Designing a nanobody against the sulfur carrier subunit of molybdopterin synthase

The target was the molybdopterin synthase sulfur carrier subunit from Pseudomonadota, a small protein that supplies sulfur for making the molybdenum cofactor. The site consisted mainly of a strand, a helix and the loop joining them.

Target sequence: MIHVKFFASVRERVGSAEMQLACPPGGFTVEEVLTMVEGQAMTELRDAHLLASLNQQHVSFTASVKDEDEVAFFPPVTGG

Starting nanobody: QVQLQESGGGLVQPGGSLRLSCAASGFTFTYLMDSWVRQAPGEGREWVSRIIAKGGITYYADSVKGRFTIARDNVKNTLYLLMDSLKSDDTAVYYCARLVFDGEPRKGGYYWGQGTQVTVSS

Co-folded model of the target and the binder:
Amino acid sequence: MIHVKFFASVRERVGSAEMQLACPPGGFTVEEVLTMVEGQAMTELRDAHLLASLNQQHVSFTASVKDEDEVAFFPPVTGG
Amino acid sequence: QVQLQESGGGLVQPGGSLRLSCAASGFTFTYLMDSWVRQAPGEGREWVSRIIAKGGITYYADSVKGRFTIARDNVKNTLYLLMDSLKSDDTAVYYCARLVFDGEPRKGGYYWGQGTQVTVSS
Repeated sequence: MIHVKFFASVRERVGSAEMQLACPPGGFTVEEVLTMVEGQAMTELRDAHLLASLNQQHVSFTASVKDEDEVAFFPPVTGG
Repeated sequence: QVQLQESGGGLVQPGGSLRLSCAASGFTFTYLMDSWVRQAPGEGREWVSRIIAKGGITYYADSVKGRFTIARDNVKNTLYLLMDSLKSDDTAVYYCARLVFDGEPRKGGYYWGQGTQVTVSS
């Protein structure tokens, strides 16, 4: 399974803190995961500020996701 | 009792065309993605094309870009792969697969068809 996590306002827009996806042959890109999440949640998450991590490391949306990876989506942290 | 059933495979000459179909039935959950995956003799499974359920955004492997077209008929609940300009290295068993949320909230699982053989030979 690929483990998908959502934080802060992204979590609120998705309506859940997490999701699990079976990993296909060849894996996914982070962008493909995001597109499926947007379809499932019936909402648009992608904007110029959306951030992603892969196994707790900041990545671009072109990064490759393999089985058992953790992908997270979150907004930028701005000072309080 | 979900099912995916492929059809339309066969023997075709290089440069020829085929249309594969995959009929989906028994799905009661929201699905996320349909895809075509192929497996050549002695090789692992290779993804070919994907179509996202909502919005219909399509993706293709580089090896088939410009030659293959994925399409979906939501009324007939049928996935298609239109294959043009076929080459010998397209010879493979072609599977359709559907990624759904199944059983548990926020968990997506794959369902696979049985496969249909495509052989490109002169």

All structures and binding effects described here came from computation, not from experiment. Residues are numbered sequentially along each chain, without an antibody numbering scheme. Each step mutated the template, the best design so far, and was compared with it.

Step 1 made L32->Y + R106->L in the binder's CDR1 and CDR3. The starting design could not be placed reliably on the target, so its residues had no known partners. The variant came out behind in the prediction. Its placement was also uncertain, leaving no contacts to explain the loss.

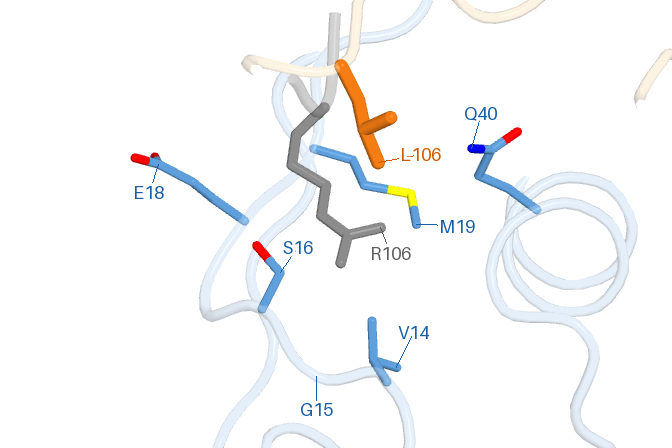
R106->L is shown with the old side chain in gray, the new one in orange, and target residues including S16, E18 and M19 in blue. Only one of the repeated predictions is pictured each time, with dashes for its possible hydrogen bonds; a bond that most other predictions lack is treated as absent in the text.

Step 2 shortened two CDR3 side chains, neither with known contacts, through L99->A + R106->A. The result was expected to be a weaker binder, and it too lacked a dependable pose.

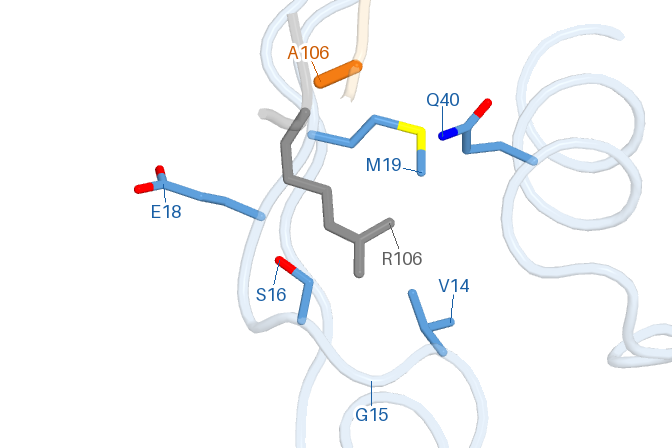
R106->A is shown with target residues including S16, E18, M19 and Q40.

Step 3, K54->T + F101->S, put small hydroxyl side chains in place of a CDR2 charge and a CDR3 ring in the still unplaced template. It fell behind in the prediction, with no trustworthy structure to suggest why.

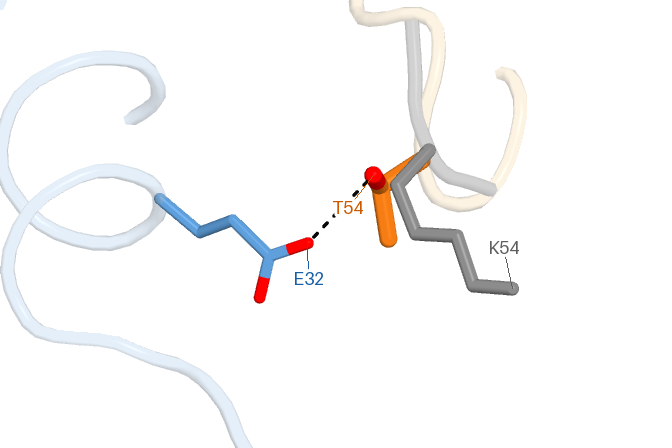
K54->T is shown near target E32, with the old binder laid onto the new pose.

Step 4 applied L99->F + R106->G to the same template, enlarging one CDR3 side chain and removing another. Weaker binding was predicted. The pose remained unresolved, and the starting design stayed the template.

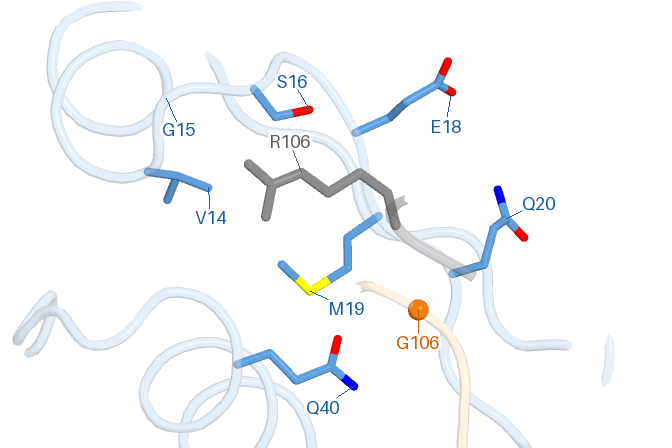
R106->G is shown with target residues including E18, M19, Q20 and Q40.

Step 5, A53->V + R106->M + K107->N, added bulk in CDR2 and removed two positive charges from CDR3, again at positions without known partners. It came out ahead in the prediction and became the template. A pose could now be assigned, with the backbone of binder M106 hydrogen bonded to that of target Q20, as neighboring strands do in a sheet. Binder N107 grazed the same glutamine, and V53 had no consistent partner. The altered loop may have lain more readily along the target strand, though no single mutation could be credited.

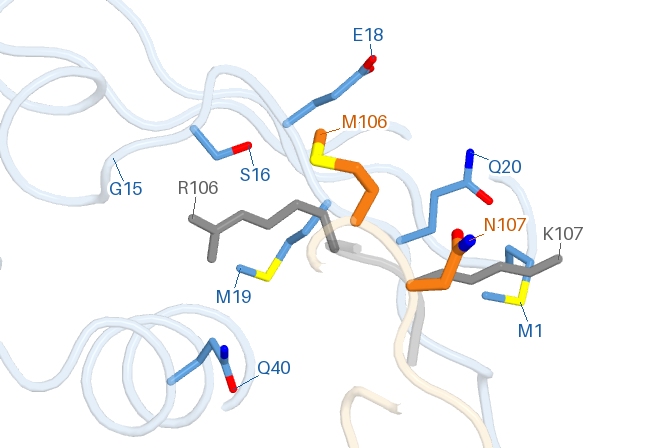
R106->M + K107->N is shown with target residues including M1, M19 and Q20.

Step 6, G103->P + G109->Y, replaced two CDR3 glycines, the first without a steady contact and the second just brushing target A22. The variant was expected to be a much stronger binder and was carried forward. Contacts at the mutated positions were unchanged, but binder M33, I52 and Y59 now rested against target M36, T35 and E32, respectively, while binder W47 left target P24. Glycine is very flexible, so the pair plausibly restricted the loop to a shape that seated the nanobody against the helix.

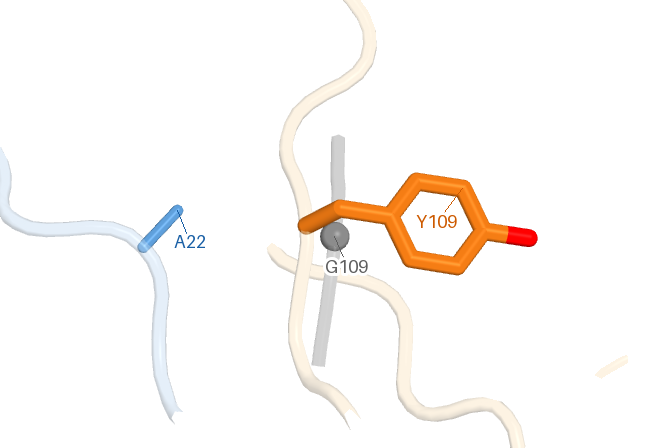
G109->Y is shown with target A22.

Step 7 was M33->L + G108->W. Binder M33 had lain against target F28 and M36, and G108 had formed backbone hydrogen bonds with target Q20 and A22. The variant came out far behind in the prediction and could no longer be placed reliably. Tryptophan may have crowded the paired strands, although its effect was not separated from the leucine's.

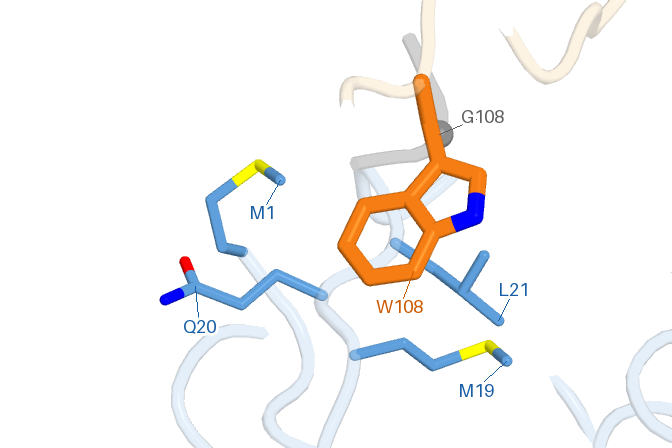
G108->W is shown with target M1, M19, Q20 and L21, with the variant laid onto the earlier design's pose.

Step 8 combined L32->F + F101->N + M106->L. Binder L32 had contacted target M36 and Q40, F101 had covered target M19 and Q40, and M106 had touched target M19 besides making its backbone bond. Much weaker binding was expected, and no clear pose remained. Losing the ring at 101 or crowding the helix at 32 could each have contributed.

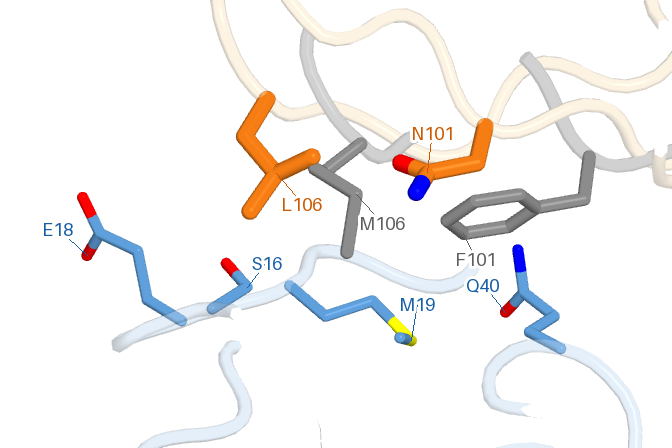
M106->L + F101->N is shown with target S16, E18, M19 and Q40.

Step 9 made F101->Y alone, adding a hydroxyl to the ring that lay on target M19 and Q40. This came out behind in the prediction. Tyrosine kept both partners, so the contacts did not explain the difference.

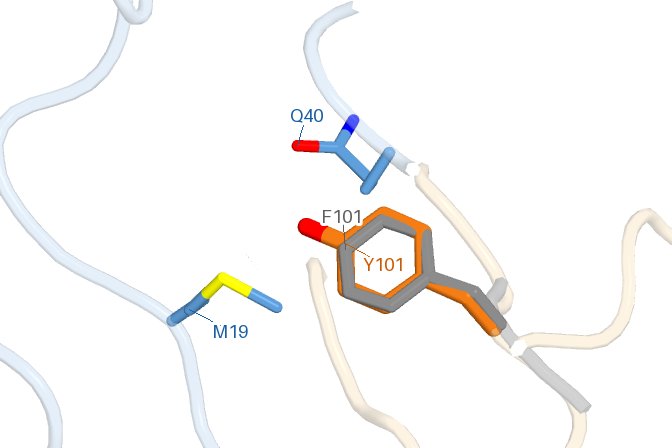
F101->Y is shown with target M19 and Q40.

Step 10, Y59->K + Y110->A, replaced one tyrosine resting on target E32 and another on target A22 and P24. The prediction put it far behind. Binder K59 formed a salt bridge with target E32, but A110 scarcely reached target A22, and binder M106 came away from target M19. The new charge pair apparently could not make up for the lost packing, perhaps because exposed salt bridges compete with water.

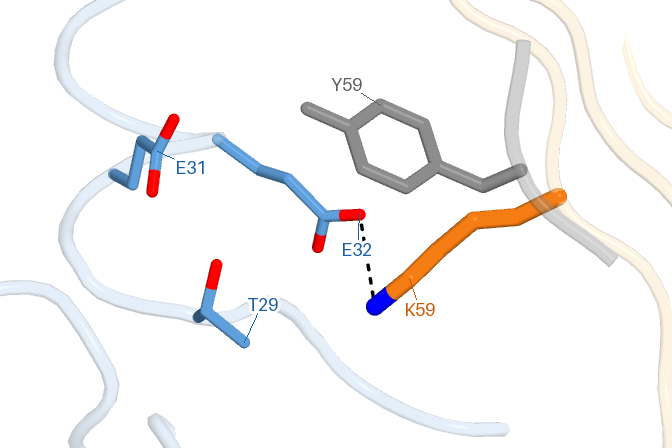
Y59->K is shown with target T29, E31 and E32.

Step 11 was M106->G + N107->V. Binder M106 had touched target M19 and bonded to the backbone of target Q20, while N107 had leaned on target M1. Expected to be a stronger binder, this variant became the template. G106 kept the backbone bond, and V107 lightly touched target M1 and Q20. The methionine side chain thus seemed dispensable, and valine's preference for extended backbones may have helped the strand pairing.

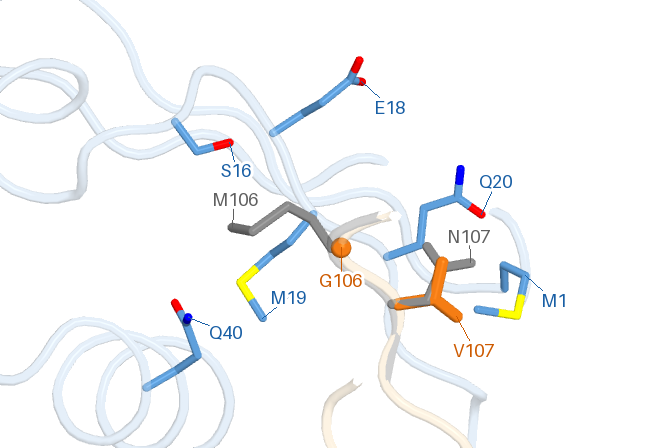
M106->G + N107->V is shown with target residues including M1, M19 and Q20.

Step 12 repeated F101->Y on the new template, where the phenylalanine still covered target M19 and Q40. It came out about level in the prediction, and the template was retained. The partners were again unchanged. Across both tests, the hydroxyl offered no predicted benefit, and its cost seemed to depend on the surrounding loop.

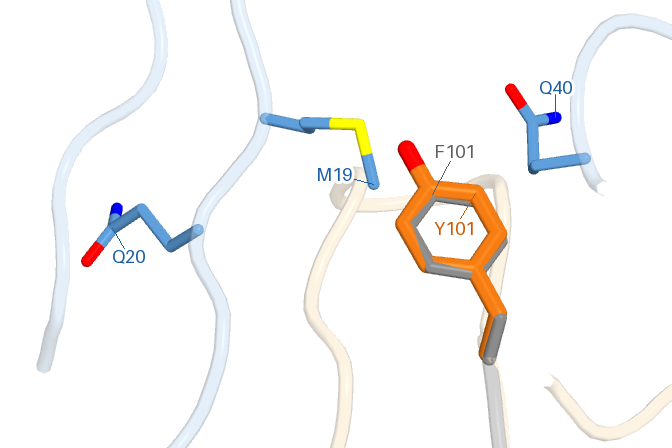
F101->Y is shown with target M19, Q20 and Q40.

Step 13, F101->T + V107->T + G108->Q, changed that same ring, the valine grazing target M1 and Q20, and the glycine bonded to target Q20 and A22. The variant was expected to be a far weaker binder and had no reliable pose. This echoed earlier losses involving the ring at 101 or the glycine at 108, though neither was isolated as the cause.

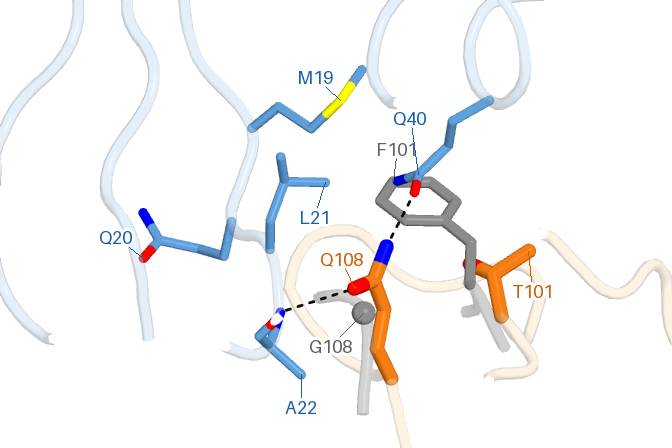
G108->Q + F101->T is shown with target residues including M19, Q20, A22 and Q40.

Step 14 made L32->D + G106->R + Y110->I. Binder L32 had met target M36 and Q40, G106 the backbone of target Q20, and Y110 target A22 and P24. The design came out behind in the prediction. Those contacts persisted, and hydrogen bonds were added from binder D32 to target Q40 and from R106 to target S16 and the E18 backbone. Binder V107 settled against target Q20, while I52 lost target M36. Stripping water from the new charges may have cost more than the added bonds returned.

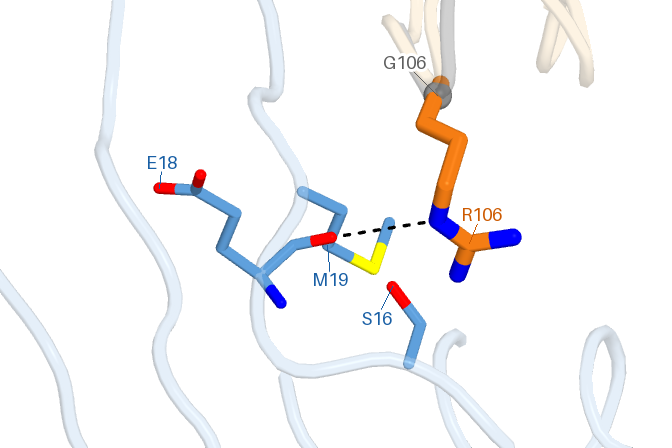
G106->R is shown with target S16, E18 and M19.

Step 15 altered CDR2 with R50->P + I52->L. Binder R50 had hydrogen bonded to the backbone of target P25 and G27, lain against F28 and formed a salt bridge with E32. Binder I52 had sat on target E32, T35 and M36. Far weaker binding was predicted, and the pose became uncertain. Proline cannot supply arginine's polar contacts and may also have distorted the binder's strand, though the leucine could have shared the blame.

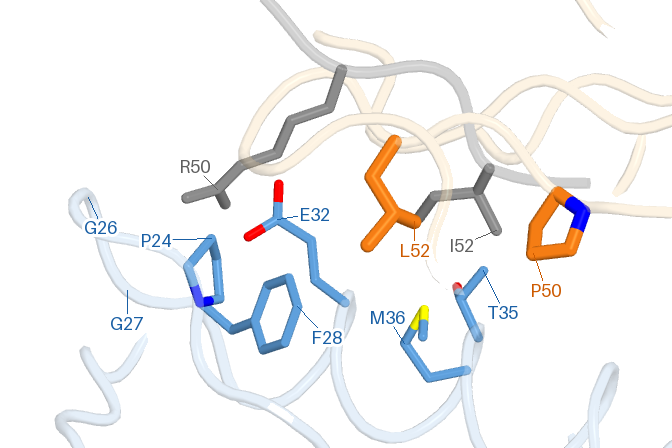
R50->P + I52->L is shown with target residues including G27, F28, E32, T35 and M36.

Step 16 was L99->K + F101->N. Binder L99 had just reached target F28 and M36, and F101 had covered target M19 and Q40. The variant finished far behind in the prediction. It adopted a different pose, with K99 hydrogen bonding to target T35 and pairing with E38, and N101 brushing target E31. Making both nonpolar positions polar probably undermined the earlier arrangement.

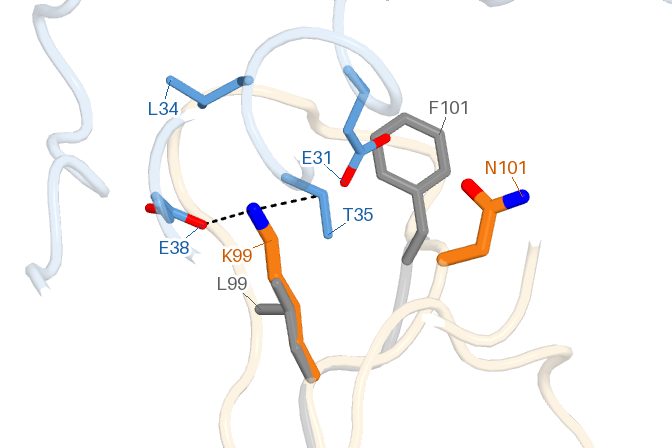
L99->K + F101->N is shown with target E31, L34, T35 and E38, with the old binder laid onto the new pose.

Step 17, M33->E, put a charge in place of the CDR1 methionine lying on target F28 and M36. It came out ahead in the prediction and was kept. E33 only skimmed those residues, but binder L99 now pressed on target M36, and Y59 hydrogen bonded to target E31. Binder R50 packed against target E32 while losing its bond to the target P25 backbone. The benefit therefore seemed indirect, arising as neighboring side chains resettled.

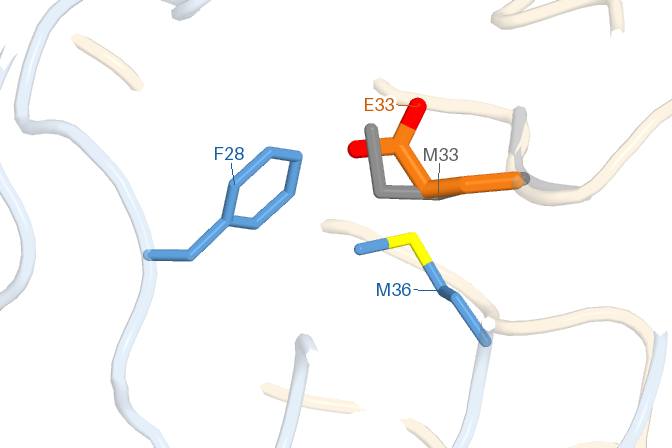
M33->E is shown with target F28 and M36.

The design from step 17 was the best overall and was expected to be a much stronger binder than the start. It carried M33->E + A53->V + G103->P + R106->G + K107->V + G109->Y.

Final nanobody: QVQLQESGGGLVQPGGSLRLSCAASGFTFTYLEDSWVRQAPGEGREWVSRIIVKGGITYYADSVKGRFTIARDNVKNTLYLLMDSLKSDDTAVYYCARLVFDPEPGVGYYYWGQGTQVTVSS

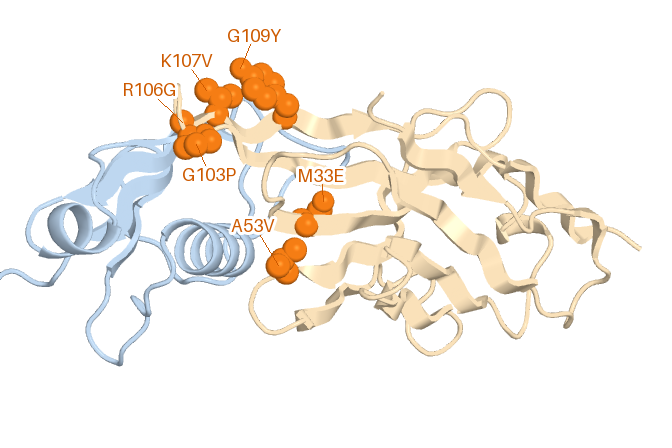
The final complex is shown with the target in pale blue, the binder in pale orange, and side chains that differ from the start as orange spheres.

Along this target's strand, the predictions favored backbone pairing, with binder G106 bonded to target Q20 and G108 to target Q20 and A22. They favored rings on either side, F101 on target M19 and Q40 and Y110 on target A22 and P24. Binder P103 and Y109 helped as a pair while hardly touching the target, probably by shaping CDR3.

On the helix, the favored design surrounded target M36 with the nonpolar binder residues L32, I52 and L99, and preferred glutamate to methionine at binder position 33. Polar side chains met the target's acids: binder R50 paired with target E32, K54 paired with target E38 and E44, and Y59 hydrogen bonded to target E31. In the connecting loop, target G27 and F28 met binder R50, and target P25 lay against the framework residues R45 and W112.

The predictions disfavored designs that put bulk at binder position 108, removed the rings at 101 or 110, charged positions 32 or 99, or replaced R50 and I52 together, although this evidence came from combined mutations. Extra hydrogen bonds and salt bridges were not favored in designs that gave up those rings.